User: The target is the symmetrical bis(5'-nucleosyl)-tetraphosphatase from Bacillales, with this sequence: MNLDILKQATKNELPTSRWEHTLRVLDTAIDLIQDRQIDLLSIQVAAVLHDFCKFWPDEELKKWISKYELPRELLHYHKEIWHAPVGAEVARIKWGITDEAILNAIRYHTTGRPEMTEIEKIIFVADYIEPGRKFPDVEEVRKTAETHLDGAVAQSLRNTISFLESRNQMVYPLTLQAYGYYKHCLG

The starting design is a 64-residue minibinder: MLTKEEILEFFKYFGEEEAIEFMKEFLKKDKIKFEVKSPDEYKEVVYQLSQEALESLLLFLYFR

Predicted structure:
């Protein structure tokens, strides 16, 4: 697995502003490792690839959801959750990534899930708190992430669910399940 | 706050160039035929979008 090849391939798929976001997520994810026993390369690969498919046409994302038998229920929710599971399949098929730790960090980085691994939580939180994120309430999550990764996960989920509900958007069931799992960490 | 005002508040968090880039990316991805050539024109697009398109734009910006 060659990180420089994956970086160049991802850079080619994204507008410049989104590649810069990817680099900030990568740096943020590395910082979140702290003293955890986590494979650095796994973090790097997951962060670099997490948005690989984000700017694919909607019809292409739909084709992959159907072809690779991803949950078709995704199609009934806001389309900003489609690229993560598709991105995991692209990583597996196009880049030959077979490490489920890496694939699941990509697959669940937008929705979360119950019982996320440390790598999954790091990518999930890094995507939410990277320095380019300027929307309301992000600073609380940044502070929490310094010492309480699960708390930052819970805060990110709460904020995202609240935002979606305020816009009368249905929340994907897995995100609700993730929040149910992590909400006891708020505090 | 109305959805248009919420989107304009989100744009205040970005530089003018970044806001233009996001609007161009959104319009292209959603196949909305409207061309933005200058910073002032992206505000006009916000006022011309349907409520459905504004909601899609707000989600696009939140999850960027």
């Amino acid at each position: 697995m060659n990180l420089d090849i994956l970086k160049q391939a991802t850079k080619n798929e994204l507008p410049t502003s989104r590649w810069e976001h990817t680099l900030r997520v990568l740096d943020t994810a590395i910082d979140l490792i702290q003293d955890r026993q986590i494979d650095l390369l796994s973090i790097q690969v997951a962060a670099v690839l997490h948005d690989f498919c984000k700017f694919w046409p909607d019809e292409e994302l739909k084709k992959w959801i159907s072809k690779y038998e991803l949950p078709r229920e995704l199609l009934h929710y806001h389309k900003e959750i489609w690229h993560a599971p598709v991105g995991a399949e692209v990583a597996r098929i196009k880049w030959g990534i077979t490490d489920e730790a890496i694939l699941n960090a990509i697959r669940y980085h937008t929705t979360g899930r119950p019982e996320m691994t440390e790598i999954e939580k790091i990518i999930f939180v890094a995507d939410y708190i990277e320095p380019g994120r300027k929307f309301p309430d992000v600073e609380e999550v940044r502070k929490t992430a310094e010492t309480h990764l699960d708390g930052a996960v819970a805060q990110s989920l709460r904020n995202t669910i609240s935002f979606l509900e305020s816009r009368n958007q249905m929340v994907y069931p897995l995100t609700l399940q993730a929040y149910g799992y992590y909400k006891h960490c708020l505090g | 706050m109305l959805t248009k005002e919420e989107i304009l508040e989100f744009f205040k968090y970005f530089g003018e160039e970044e806001a233009i880039e996001f609007m161009k990316e959104f319009l292209k991805k959603d196949k909305i035929k409207f061309e933005v050539k200058s910073p002032d024109e992206y505000k006009e697009v916000v006022y011309q979008l349907s409520q459905e398109a504004l909601e899609s734009l707000l989600l696009f910006l939140y999850f960027r």

How does it sit on the target?

Expert: All structures and binding outcomes here come from computation, not measurement. The binder's fourth helix lays Leu58, Leu59, Phe60, Tyr62 and Phe63 across a target surface that includes Phe55, His78, Glu80, Thr160, Phe163 and Leu164. From helix 1, Phe10 and Tyr13 meet the target loop running from Lys134 to Pro136. On helix 2, Glu25 rests against target Pro15 and Phe55. Salt bridges link binder Lys29 to target Asp58, binder Asp30 to target Lys79, and binder Glu6 and Glu55 to target Arg167.

User: With that as the template, what does the binder swap Tyr62His do?

Expert: Tyr62His leaves predicted affinity about the same, so the template stays. On helix 4, tyrosine lies against target Thr160 and Phe163. Histidine keeps Phe163 and trades Thr160 for Phe135, while binder Phe63 loses target Thr110. A smaller aromatic ring seems able to do a comparable job.

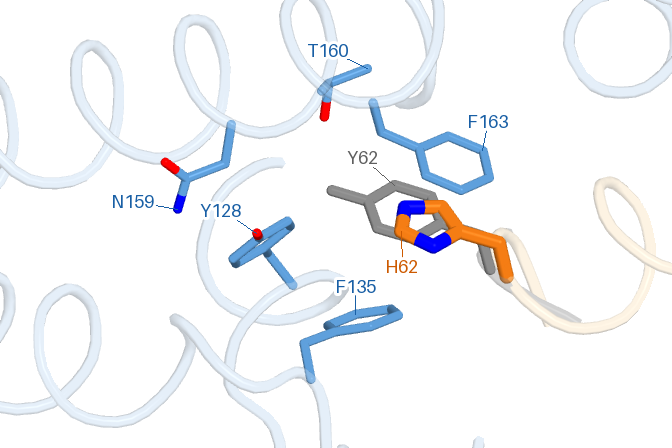
Tyr62His, with the old side chain in gray, the new one in orange, and target residues including Phe135, Thr160 and Phe163 in blue. Each close-up shows one of several predicted models, with close polar atoms joined by dashes; the text follows the consensus of the predictions, so the two can differ.

User: What about Arg64Gly, at the binder's C-terminus?

Expert: Predicted affinity rises with Arg64Gly, and this candidate becomes the template. The arginine makes backbone hydrogen bonds to target Arg18 and Lys54, but also presses its positive side chain against Arg18. Glycine keeps the bond to Arg18 without that side chain, so relief of charge repulsion is a likely explanation. Binder Glu21 also gains a hydrogen bond to the backbone of target Thr16 and a contact with Ser17.

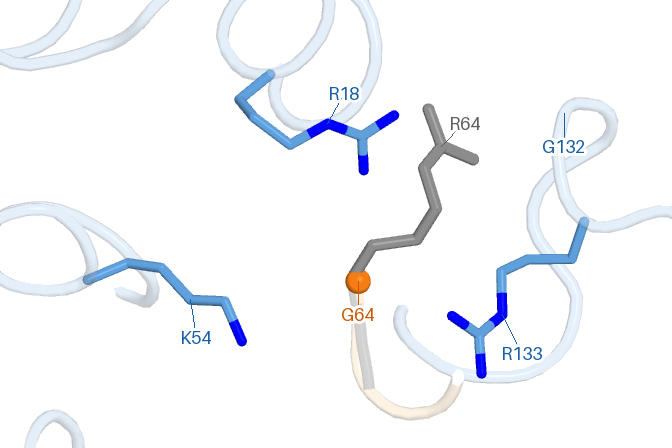
Arg64Gly beside target Arg18, Lys54 and Arg133.

User: How does Phe10Leu fare in helix 1?

Expert: Phe10Leu brings a large predicted loss. In the template, the ring touches target Phe135 and Phe163, whereas leucine finds no lasting partner. Contacts shift elsewhere too, with binder Leu58 leaving target Arg167 and binder Leu59 exchanging target His78 for Glu80. Hydrophobicity alone appears insufficient, perhaps because leucine lacks the reach and flat face to meet those rings.

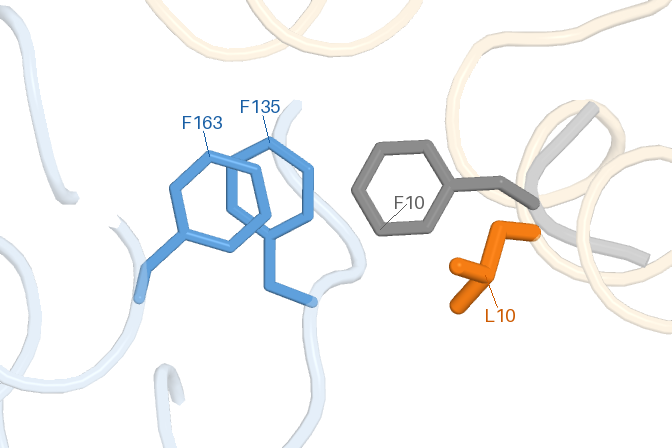
Phe10Leu with target Phe135 and Phe163.

User: And Phe60Thr, in helix 4?

Expert: Phe60Thr is computed to be strongly unfavorable. Phenylalanine sits against target Phe55 and Glu80. Threonine hydrogen-bonds to Glu80 but gives up Phe55, and binder Leu58 loses target Phe163 and Arg167. The new polar bond apparently cannot replace the surface that the ring covers.

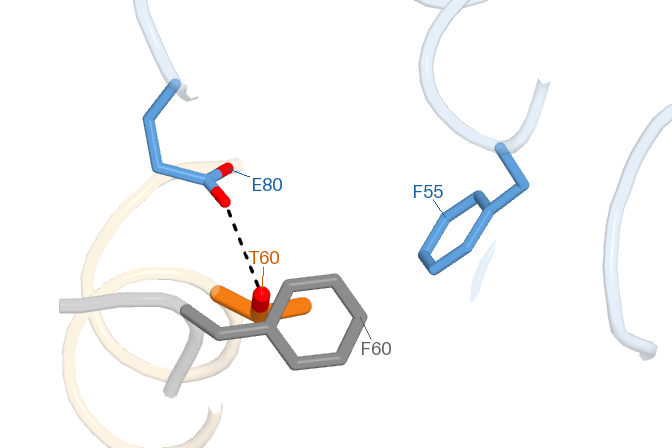
Phe60Thr with target Phe55 and Glu80.

User: What happens with Tyr62Val?

Expert: Predicted affinity falls sharply with Tyr62Val. The template's tyrosine contacts target Phe135 and Phe163 and makes a backbone hydrogen bond to Arg133. The valine candidate cannot be placed reliably on the target, so there are no new contacts to interpret. Valine is short, branched and a poor helix former, any of which might contribute.

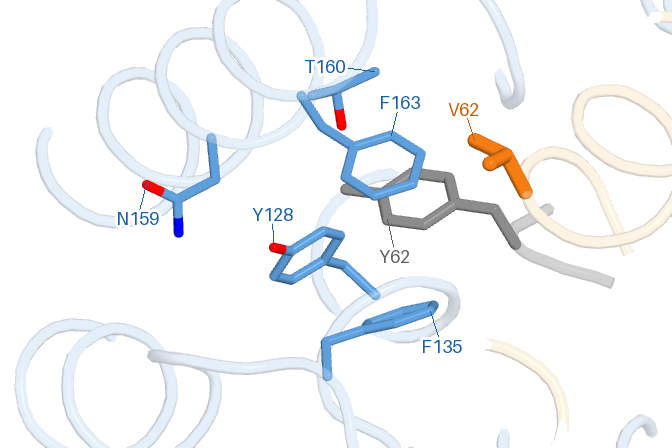
Tyr62Val near target Phe135, Thr160 and Phe163.

User: What does Phe10Arg do?

Expert: Phe10Arg gives a large predicted loss. Like leucine, arginine fails to hold target Phe135 and Phe163, and the same shifts follow along binder helix 4. Since arginine has ample length, the two swaps together suggest that aromatic shape is what this site rewards.

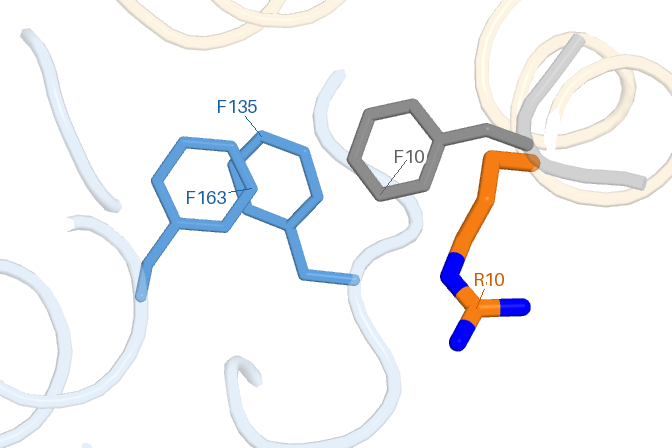
Phe10Arg with target Phe135 and Phe163.

User: How about Phe60Gln?

Expert: Predicted affinity falls with Phe60Gln, though less than with threonine. Glutamine still leans on target Glu80 but misses Phe55, and binder Glu21 loses its hydrogen bonding to target Ser17. The longer side chain may fill the space better than threonine does, yet neither replacement keeps the ring's contact with target Phe55.

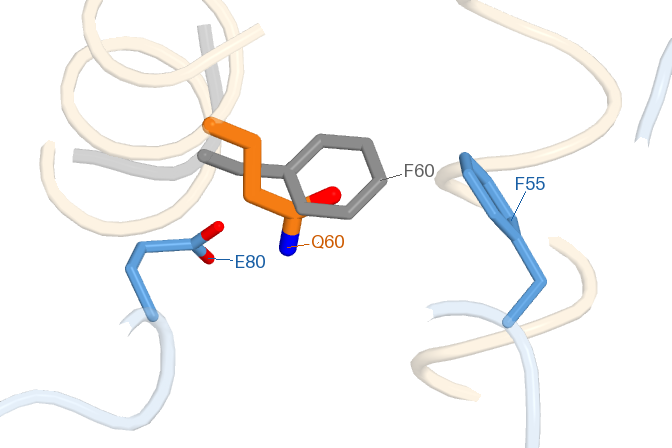
Phe60Gln beside target Phe55 and Glu80.

User: What if Leu2Ile and Asp30Asn come together?

Expert: Leu2Ile with Asp30Asn yields a predicted gain, and both join Arg64Gly in the template. In the binder's opening loop, either side chain at position 2 touches target Arg167. On helix 2, Asp30 pairs with target Lys79 but also lies near the negative target Asp58. Neutral asparagine only grazes Lys79 and removes that repulsion. Meanwhile, binder Tyr62 gains target Thr160, and binder Glu55 loses its salt bridge to target Arg167. Charge relief may outweigh the lost bridges, but neither swap can be credited separately.

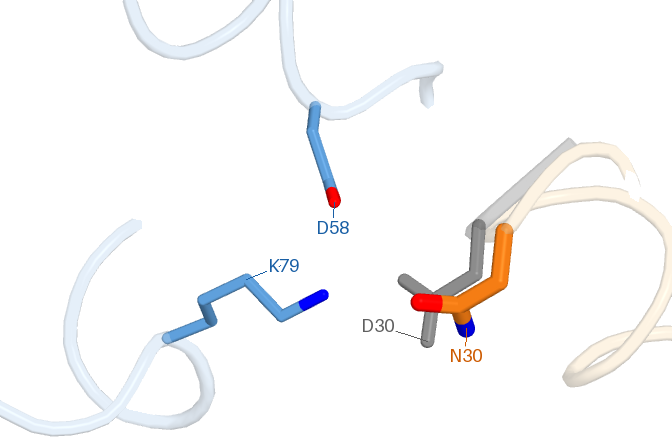
Asp30Asn with target Asp58 and Lys79.

User: And Phe10Tyr combined with Phe63Trp?

Expert: The Phe10Tyr and Phe63Trp pair is computed to be unfavorable. Tyrosine retains target Phe135 and Phe163. At the end of helix 4, tryptophan keeps target His78, Glu80, Thr160 and Leu164, but loses Thr110 and the backbone hydrogen bond to Arg133. Binder Phe14 and Tyr62 also come away from target Phe135. The bulkier ring at 63 may fit less well, although the added hydroxyl at 10 could also be responsible.

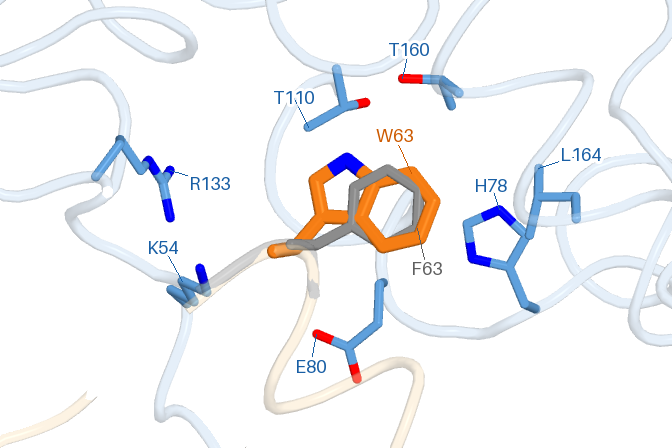
Phe63Trp among target His78, Glu80, Thr110, Arg133, Thr160 and Leu164.

User: What comes of Ser56Ala, in helix 4?

Expert: Ser56Ala is computed to be roughly neutral and is not carried forward. Serine only brushes target Lys79, and alanine has no consistent target contact, so the hydroxyl seems to contribute little.

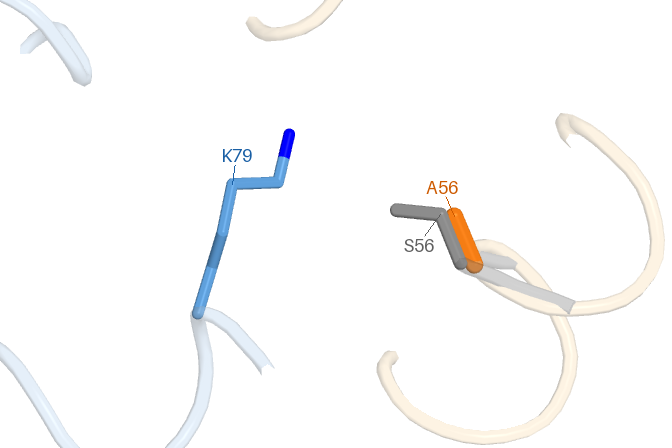
Ser56Ala near target Lys79.

User: How does Glu25Asp fare in helix 2?

Expert: Glu25Asp lowers predicted affinity. Both side chains touch target Pro15 and Phe55, so the local contacts do not explain it. Elsewhere, binder Glu21 loses a hydrogen bond to target Ser17, binder Leu59 leaves target Leu164, and binder Phe63 loses its backbone bond to target Lys54. The shorter side chain may subtly change how the binder sits.

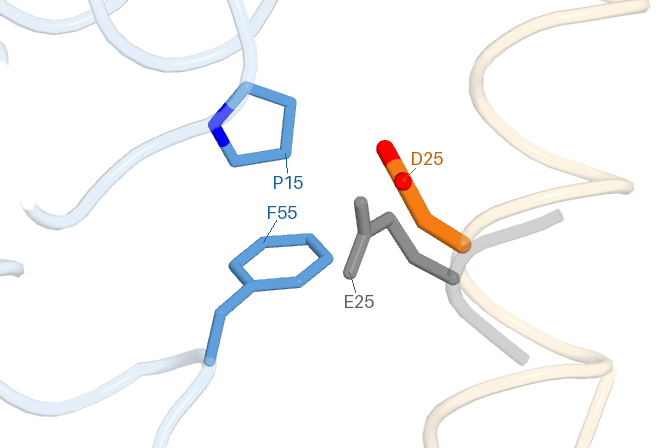
Glu25Asp with target Pro15 and Phe55.

User: What about Tyr62Gln?

Expert: Tyr62Gln is a predicted loss. In the current template, tyrosine spans target Phe135, Thr160 and Phe163, with a backbone bond to Arg133. Glutamine keeps only Phe163, and binder Gly64 loses its backbone bond to target Lys54. Histidine is tolerated in the starting design, while valine and glutamine are costly in later templates, which suggests a preference for a flat ring.

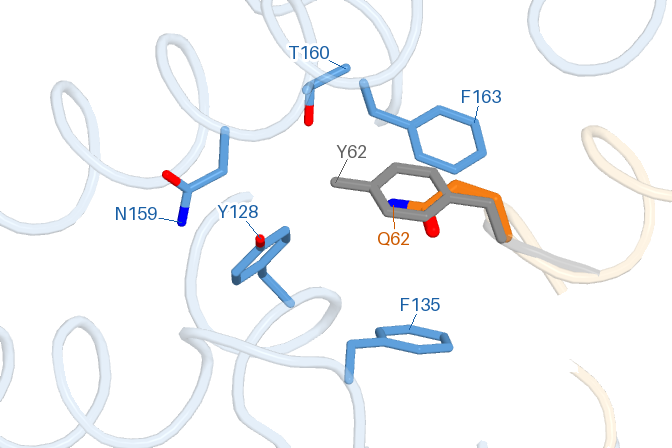
Tyr62Gln near target Phe135, Thr160 and Phe163.

User: And Glu18Leu, in binder helix 2?

Expert: With Glu18Leu, predicted affinity falls steeply. The glutamate rests against target Ser17 and forms a salt bridge with target Arg18. Leucine cannot pair with that charge and scarcely reaches Ser17. Binder Phe10 also loses target Phe163, and binder Tyr13 loses target Phe135, so the bridge may help position a wider part of the interface.

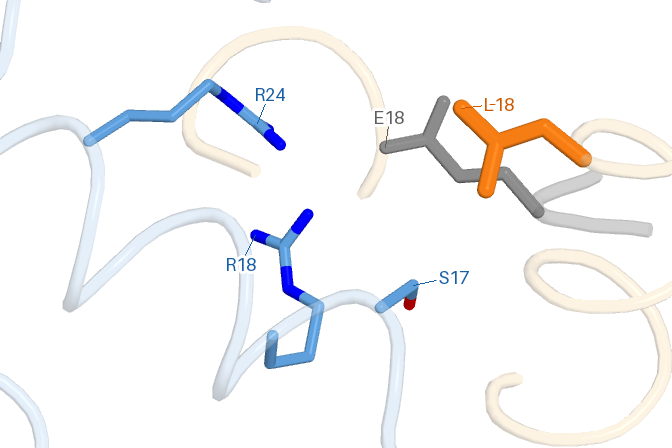
Glu18Leu with target Ser17, Arg18 and Arg24.

User: What does Met1Gly do together with Glu25Asp?

Expert: Met1Gly with Glu25Asp is computed to be unfavorable. At the binder's N-terminus, glycine gives up methionine's faint contact with target Asn168. Aspartate keeps target Pro15 and Phe55 and adds a hydrogen bond to Ser17, but binder Glu18 loses its salt bridge to target Arg18. Glu25Asp is a predicted loss by itself, so it could account for this result, and Met1Gly evidently does not rescue it.

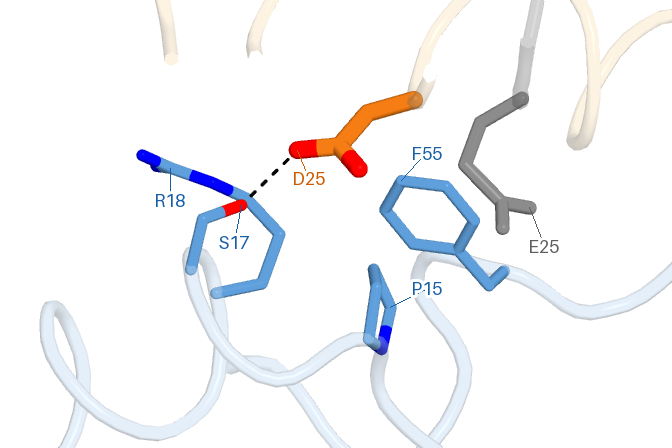
Glu25Asp among target Pro15, Ser17, Arg18 and Phe55.

User: How about Phe10Trp with Tyr47Lys?

Expert: Predicted affinity holds about level for Phe10Trp with Tyr47Lys, and neither is kept. Tryptophan preserves the contacts with target Phe135 and Phe163, while position 47, on helix 3, has no stable target contact in either form. Binder Glu55 gains a hydrogen bond to target Gln169, but binder Phe14 and Tyr62 lose target Phe135. This fits an aromatic preference at position 10, though the swaps could be offsetting each other.

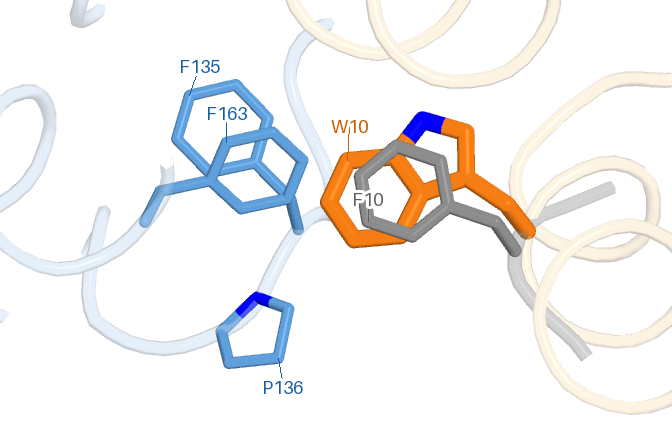
Phe10Trp with target Phe135, Pro136 and Phe163.

User: What happens with Phe14Tyr, in the loop after helix 1?

Expert: Phe14Tyr makes little difference to predicted affinity, so the template stays. Phenylalanine lies against target Phe135, whereas tyrosine only skims target Arg18 and Arg133. This particular contact with Phe135 appears dispensable.

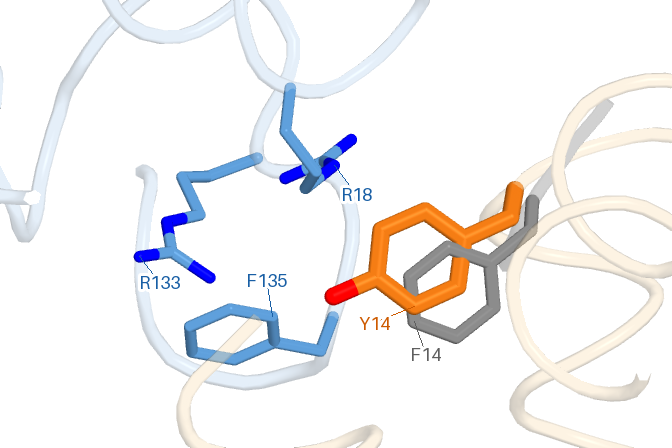
Phe14Tyr near target Arg18, Arg133 and Phe135.

User: Which design is best overall?

Expert: It is the template carrying Leu2Ile, Asp30Asn and Arg64Gly, which has a confidently modelled interface and a large predicted gain over the start.

Its sequence is: MITKEEILEFFKYFGEEEAIEFMKEFLKKNKIKFEVKSPDEYKEVVYQLSQEALESLLLFLYFG

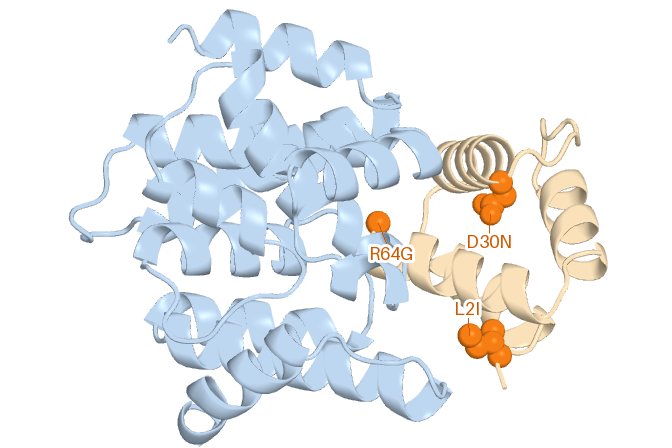
The whole complex, with the target in pale blue, the binder in pale orange, and side chains that differ from the start as orange spheres.

User: What does this target want from a binder?

Expert: The predictions favor an aromatic core supplied by helices 1 and 4. Binder positions 10 and 62 do best with rings against target Phe135 and Phe163, and position 60 with phenylalanine against target Phe55 and Glu80. Binder Leu58, Leu59 and Phe63 complete that surface, though no candidate isolates their contributions.

Around the core, the predictions favor binder Glu18 paired with target Arg18, and glutamate over aspartate at binder position 25. The best design also keeps salt bridges from binder Glu6 to target Arg167 and from binder Lys29 to target Asp58. Binder positions 14 and 56 tolerate conservative swaps.

They argue against replacing the core rings with aliphatic or flexible polar side chains, and against putting like charges together. Glycine is preferred to arginine at binder position 64, beside target Arg18. A neutral residue at binder position 30, near target Asp58, may help for the same reason, although that evidence comes from a paired swap.